Binding a Bacterial Excinuclease ABC C Subunit-Like Protein with a Nanobody

How does a binder grip a surface where greasy side chains lie among charged and polar ones? Covering a leucine or valine sheds water profitably, but covering a carboxylate costs energy unless something replaces the water it loses. That is the problem posed by this site on our target, a bacterial excinuclease ABC C subunit-like protein, or possibly one domain of it.

The target sequence is: MSRSYDVYILASRYRGTLYVGVTNDLPRRIAEHKAGAADGFTKKYNIKILVHVEEYSSILEARTREHVLKRWRRDWKIALIEKLNPDWRDLSNDL

Our starting nanobody is: EVQLVESGGGLVQPGGSLRLSCAASGFLLPYRIMSWVRQAPGKGLEWIGRIGTAGTTNYNPSLESLVTISRDNSKNTLYLQMNSLRAEDTATYYCARDGLSEDGLRILADYWGQGTTVTVSS

Modelled complex:
């Protein structure tokens, strides 16, 4: 079976606190974050809006990208988000 | 609901060029891996290439010199440019979402378009 992996960015609000993650089941993982059942940090800071997604066919590529993005400066992450999603819309409605 | 609609097929002379379109609805195309696939009469499916979320393209080596995949994010549309067409390029052309195995040899799409037919004939 083919697998796909998503590297994603969550935000608490427009240009708010950001969280970078990786998953092989994006709809389920986002639902867990929205329910406060996924991660203590995202629960504590109410980080639940899906603002960016990148799909990969390799777990190695996805984890490498996740690591890179976690080390990026905040303004670089904001620029990345706004390239395709300038209004910071919740992309979870398009999953 | 997810839908993919191919267009732009038709009759073209050998040596000609054609650009196919794939209009996507129900999802945001730039955030997904997308592939082009074709099926010649009497043959199985042949993977043409893919475009990833970063815009990186990978092509079937046998077709690499003939094709270019691009997209227009504002129109949620995927394109396949084909050049120097030959009779063996006669096929039905499909776009597909999430349809590529890691080795690039198996087509494992969860959504397919209905296809657009290209005929290369003098």
């Amino acid at each position: 079976m083919s697998r796909s992996y998503d590297v994603y960015i969550l935000a608490s609000r427009y240009r708010g606190t950001l969280y970078v993650g990786v998953t092989n089941d994006l709809p389920r993982r986002i639902a867990e974050h929205k329910a406060g059942a996924a991660d203590g940090f995202t629960k504590k800071y109410n980080i639940k809006i899906l603002v960016h997604v990148e799909e990969y066919s390799s777990i190695l590529e996805a984890r490498t990208r996740e690591h890179v993005l976690k080390r990026w400066r905040r303004d670089w992450k904001i620029a990345l988000i706004e390239k395709l999603n300038p209004d910071w819309r919740d992309l979870s409605n398009d999953l | 609901e997810v839908q993919l609609v191919e267009s732009g097929g038709g009759l073209v002379q050998p040596g000609g060029s054609l650009r196919l379109s794939c209009a996507a609805s129900g999802f945001l195309l730039p955030y997904r891996i997308m592939s082009w696939v074709r099926q010649a009469p009497g043959k199985g499916l042949e993977w043409i290439g893919r475009i990833g979320t970063a815009g990186t393209t990978n092509y079937n080596p046998s077709l690499e010199s003939l094709v270019t995949i691009s997209r227009d994010n504002s129109k949620n549309t995927l394109y396949l440019q084909m050049n120097s067409l030959r009779a063996e390029d006669t096929a039905t052309y499909y776009c597909a979402r999430d349809g590529l195995s890691e080795d690039g040899l198996r087509i494992l799409a969860d959504y397919w378009g209905q296809g657009t037919t290209v005929t290369v004939s003098s």

All structures and binding outcomes here are computed predictions, not measurements. Numbering runs sequentially along each chain and follows no antibody scheme.

Of the nanobody's three binding loops, CDR1 begins against target Val53, Leu84, Leu91 and Asp94, and reaches Asp6 and the stretch from Glu55 to Ser57. CDR2 meets target Glu54 and Ser57, while CDR3 lies near Ser2 and Glu55. Each trial makes a substitution in the current lead and is compared with it.

With L28V, the modelled complex seems more loosely bound. Leu28 in CDR1 rests against target Asp94, whereas the valine variant cannot be placed reliably. A shorter side chain that branches next to the backbone may fit this spot less well.

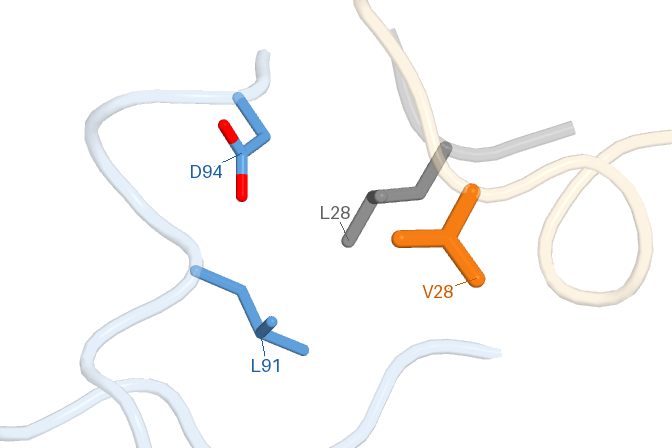
L28V is shown near target Leu91 and Asp94, with the old side chain gray, the new one orange and target residues blue. Dashes in these pictures mark polar contacts in a single prediction; the discussion ignores those that don't recur across predictions.

If we introduce D98G, what we see is tighter predicted binding. Asp98 in CDR3 holds a negative charge close to target Glu55. Glycine makes no lasting contact, so the benefit probably comes from relieving repulsion. Binder Leu28 also gains a hydrogen bond between its backbone and that of target Asp94, and binder Arg32 gains one to the backbone of target Leu95. We carry D98G forward.

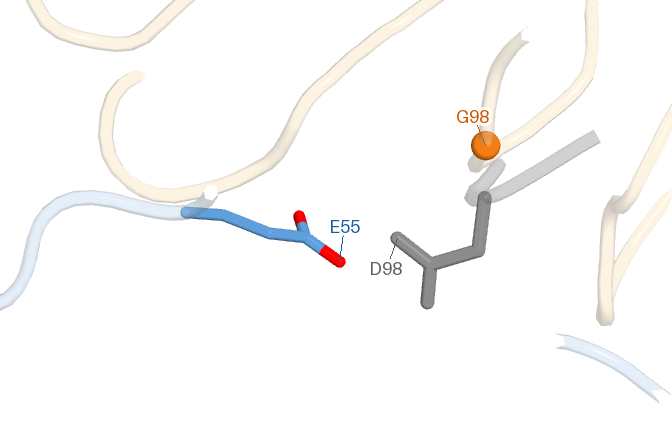
D98G is shown with target Glu55.

Once R97I is made, the binder is predicted to hold the target far more loosely. Arg97 in CDR3 has no consistent target contact, and the variant has no dependable placement, so the contacts do not explain the loss.

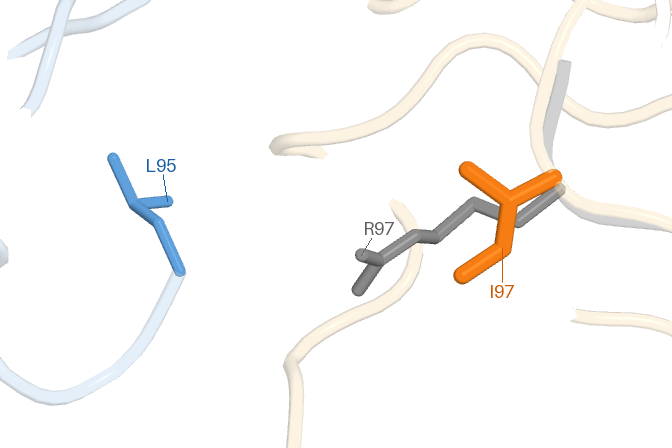
R97I is laid onto the earlier design's pose, beside target Leu95.

The likely effect of I33K is that predicted binding gets much weaker. Ile33 in CDR1 hydrogen-bonds through its backbone to target Glu55 and lies against Glu55 and Tyr56. With lysine, no convincing complex emerges. Despite the acid nearby, this position seems to need nonpolar packing more than a positive charge.

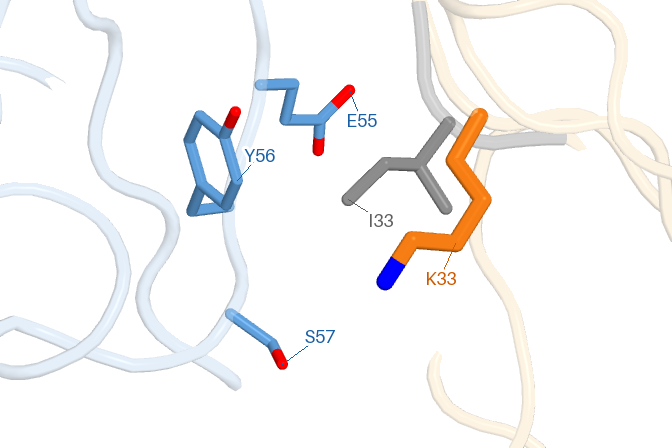
I33K is shown with target Glu55, Tyr56 and Ser57.

The bottom line on Y31P is much poorer predicted binding. Tyr31 in CDR1 covers a hydrophobic patch of target Val53, Leu84, Leu91 and Leu95, and the variant's position is uncertain. Proline removes the aromatic ring and constrains the backbone, and either could be responsible.

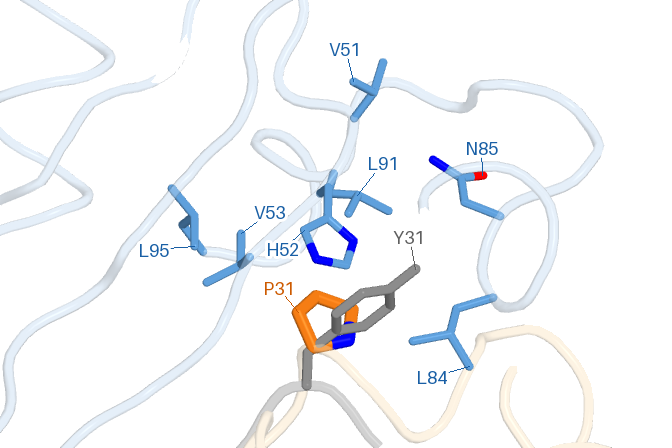
Y31P is shown among target residues including Val53, Leu84, Leu91 and Leu95.

If you make E102R in this binder, computed binding goes down sharply. Glu102 in CDR3 sits against target Ser58, while the arginine variant finds no clear docking arrangement. Reversed charge, extra length or both may be unwelcome beside this target loop.

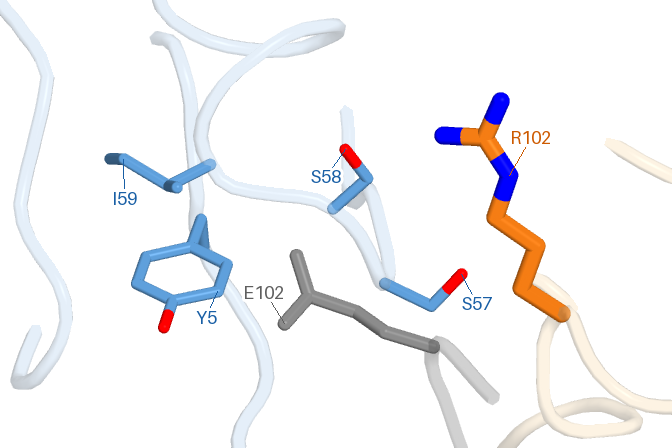
E102R is shown with target Tyr5, Ser57, Ser58 and Ile59.

With R50K, the modelled complex seems more tightly bound. Arg50 in CDR2 hydrogen-bonds to target Ser57, which lysine only grazes. Meanwhile, binder Glu102 gains a hydrogen bond to target Ser58, and binder Arg32 loses its bond to target Leu95. The slimmer cation may let CDR3 settle more comfortably. R50K joins D98G in the current lead.

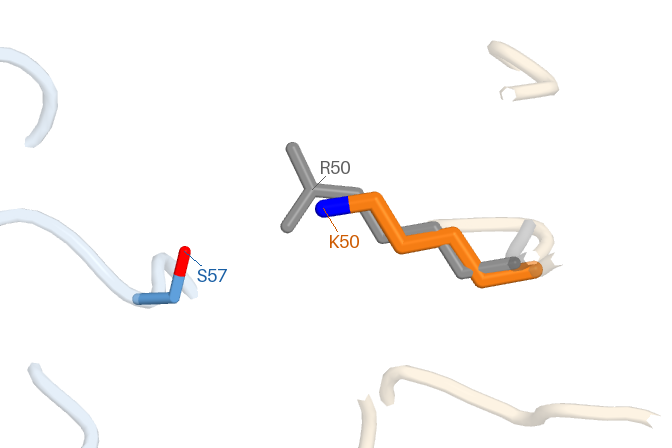
R50K is shown with target Ser57.

If we introduce E102H, we see looser predicted binding. Glutamate both touches and hydrogen-bonds to target Ser58, but histidine hardly meets it. Binder Thr53 gains a hydrogen bond to the backbone of target Glu55, while binder Leu28 loses its backbone bond to target Asp94 and binder Tyr31 leaves target Leu95. Taken with the arginine trial, this suggests that a carboxylate, a good hydrogen-bond acceptor, suits this position.

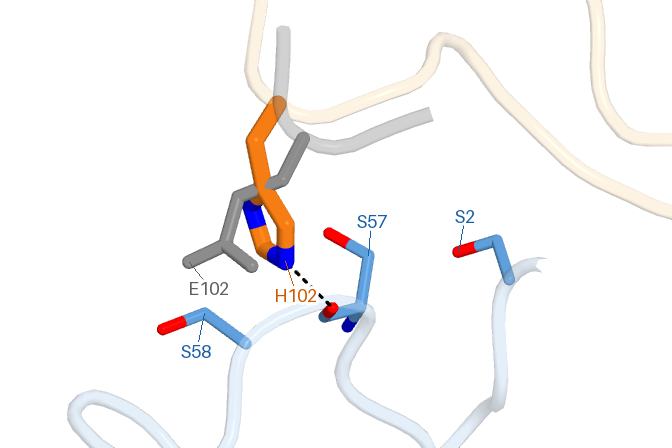
E102H is shown with target Ser2, Ser57 and Ser58.

Once I33N is in place, the binder is expected to bind more loosely. Asparagine keeps the backbone hydrogen bond and the contact with target Glu55, but gives up Tyr56. Again CDR1 loses its backbone bond to target Asp94 and its contact with Leu95. A polar group of similar size apparently cannot replace isoleucine's hydrocarbon.

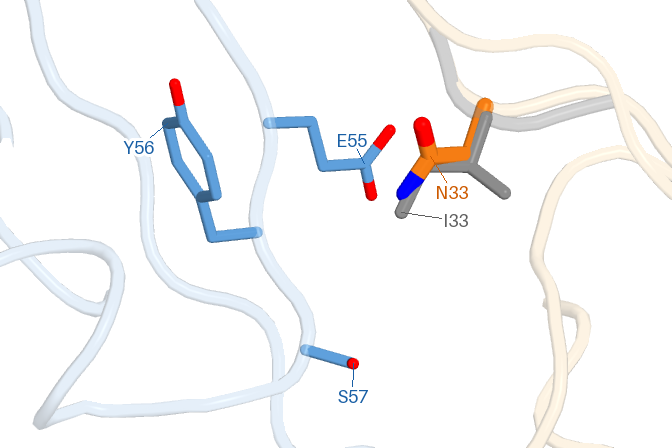
I33N is shown with target Glu55, Tyr56 and Ser57.

The predicted effect of L28H is that binding gets much weaker. Histidine still touches target Asp94 and hydrogen-bonds to it, but the bond joining the two backbones is gone. Binder Thr53 gains a bond to the backbone of target Glu55. The geometry that leucine supports may matter more than these new bonds, though the contacts hardly account for so large a drop.

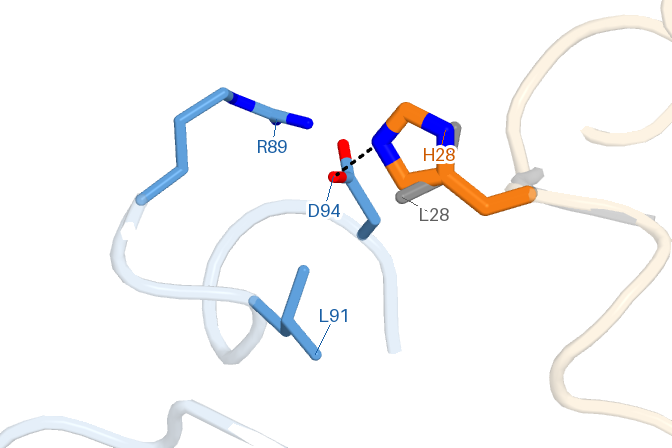
L28H is shown with target Arg89, Leu91 and Asp94.

The bottom line on L100S is poorer predicted binding. Leu100 in CDR3 only brushes target Ser57, and serine makes no lasting contact. However, binder Glu102 loses both its hydrogen bond and its packing with target Ser58, so the leucine may help position the loop.

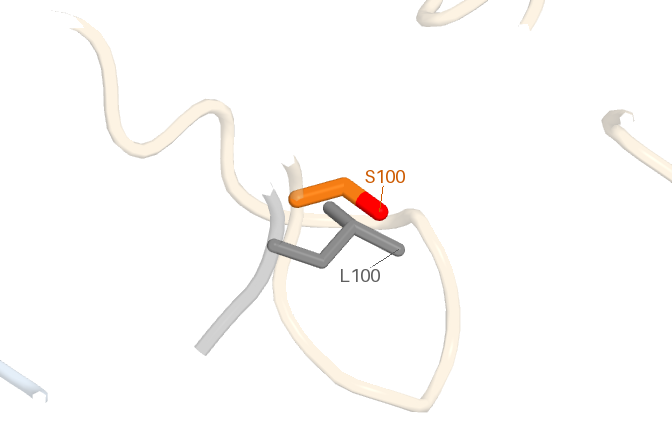
L100S is shown with no target residue close enough to draw.

If you make I33Y, predicted binding goes down steeply. Isoleucine's fit against target Glu55 and Tyr56 gives way to a complex that cannot be modelled with confidence. The ring may be too bulky, which, with the lysine and asparagine trials, points to a need for a compact hydrophobic side chain.

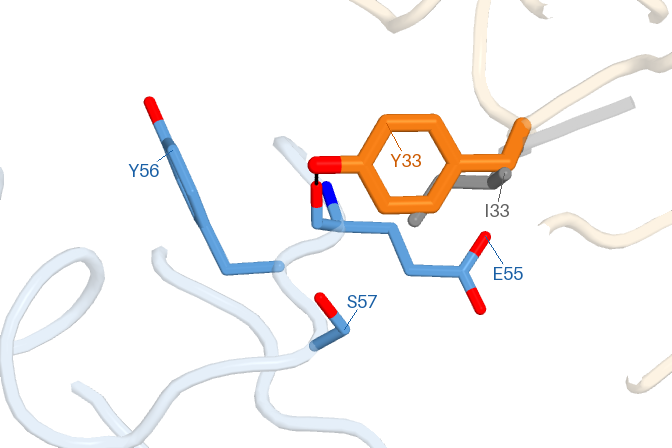
I33Y is shown with target Glu55, Tyr56 and Ser57.

With L28D, the modelled complex seems far more loosely bound. Leucine's packing and backbone bond with target Asp94 are replaced by an uncertain arrangement. Repulsion between the aspartates is plausible, but valine and histidine also lose ground, so leucine's shape probably counts too.

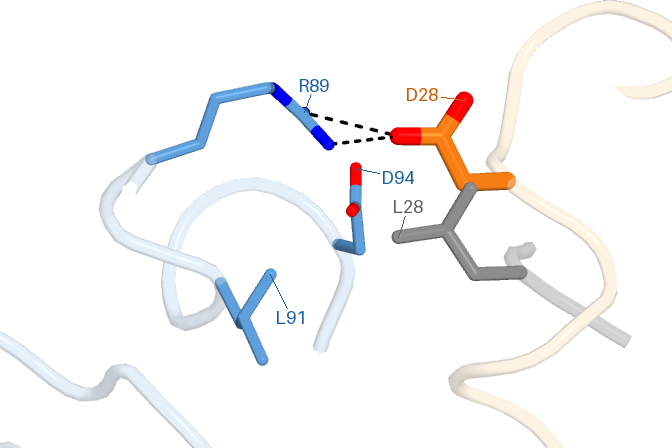
L28D is shown with target Arg89, Leu91 and Asp94.

If we introduce Y31F, we see much looser predicted binding. Phenylalanine stays against target Val53, Leu84 and Leu91 but loses Leu95. Only a hydroxyl has been removed, and it has no evident hydrogen bond to the target. It may help seat the end of the target chain, but the size of the loss is not fully explained.

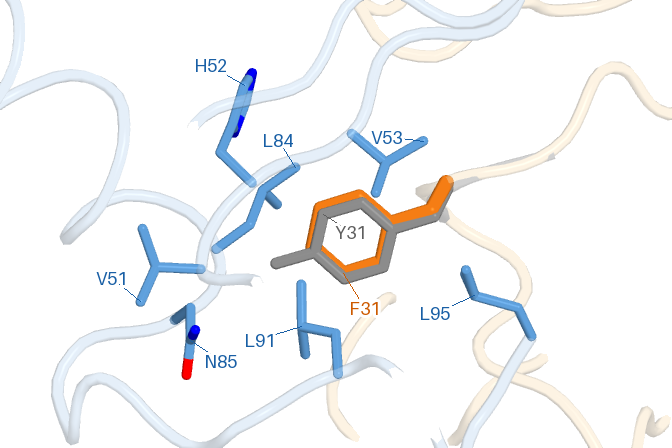
Y31F is shown among target residues including Val53, Leu84, Leu91 and Leu95.

Once A54L is made, the binder is predicted to hold the target more tightly. Ala54 in CDR2 has no persistent contact, whereas leucine reaches target Glu54. A glutamate has nonpolar carbons below its charged tip, and leucine may exploit that surface. We keep A54L in the current lead.

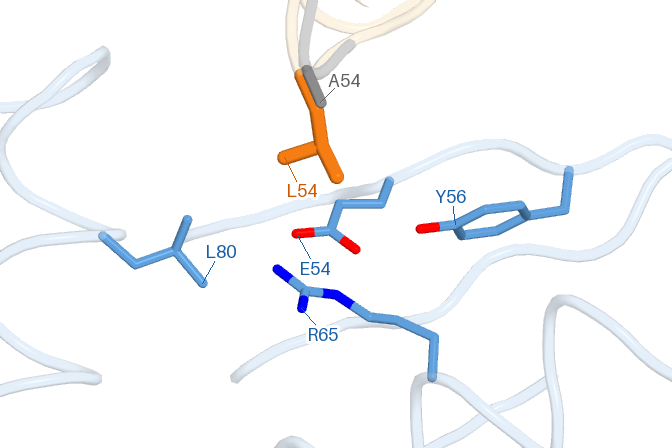
A54L is shown with target Glu54, Tyr56, Arg65 and Leu80.

The expected effect of R97K is that binding gets stronger. Arginine by now just skims target Leu95, while lysine hydrogen-bonds to its backbone. Binder Phe27 also comes against Leu95, and binder Arg32 leans on target Glu55 and regains a salt bridge with Asp6, although binder Leu108 leaves target Ser2. Given the isoleucine result, the position appears to favor a positive charge, with lysine better placed to meet the target's C-terminal residue. R97K is carried forward.

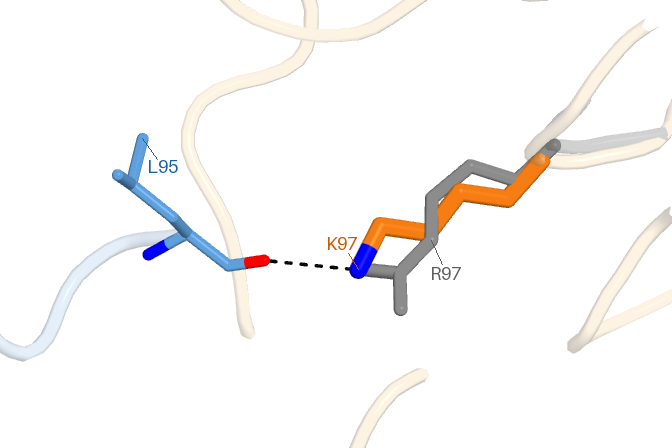
R97K is shown with target Leu95.

The bottom line on T53S is that predicted binding is about the same. Both CDR2 side chains rest against target Glu54, and the hydrogen bond shifts from the backbone of target Val53 to that of Glu55. Either small hydroxyl residue seems to serve, and the current lead keeps threonine.

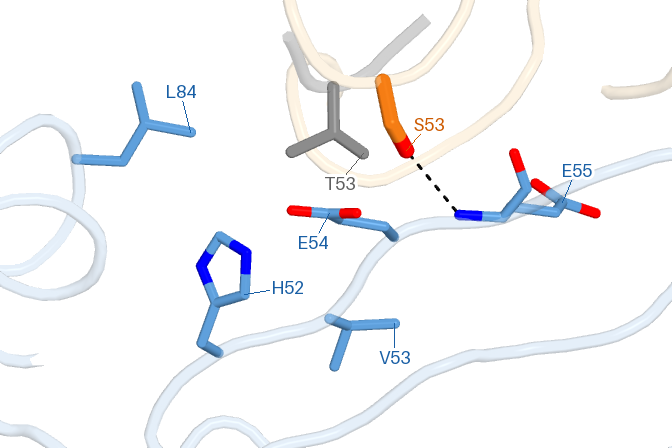
T53S is shown with target His52, Val53, Glu54, Glu55 and Leu84.

The best design in the series is D98G+R50K+A54L+R97K. It is predicted to bind far better than the start, and its interface is modelled with confidence.

Its sequence is: EVQLVESGGGLVQPGGSLRLSCAASGFLLPYRIMSWVRQAPGKGLEWIGKIGTLGTTNYNPSLESLVTISRDNSKNTLYLQMNSLRAEDTATYYCAKGGLSEDGLRILADYWGQGTTVTVSS

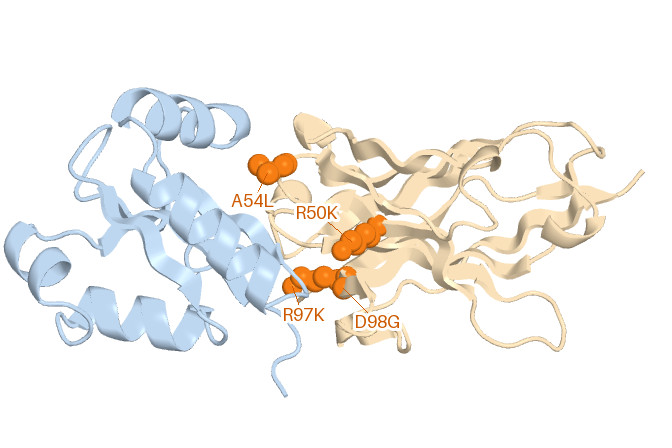
The whole final complex has the target in pale blue and the binder in pale orange, with side chains that differ from the start as orange spheres.

So what does this target want from a binder? The predictions favor an interface carried by CDR1, with Leu28 against target Asp94, Tyr31 and its hydroxyl over the hydrophobic patch, and compact, nonpolar Ile33 against target Glu55 and Tyr56. Binder Arg32 pairs with target Asp6 and Glu55, though no trial tests it. In CDR2, they favor lysine over arginine at 50, a small hydroxyl residue at 53 and leucine at 54. In CDR3, they favor Lys97 reaching target Leu95, glycine at 98, leucine at 100 and Glu102 bonding to target Ser58.

The predictions argue against acids at binder positions 28 and 98, where they face target carboxylates, and against removing the positive charge at 97 or the negative charge at 102. They also discourage polar or bulky side chains at 33, and even conservative changes at 28 and 31, where the exact side chain appears to matter.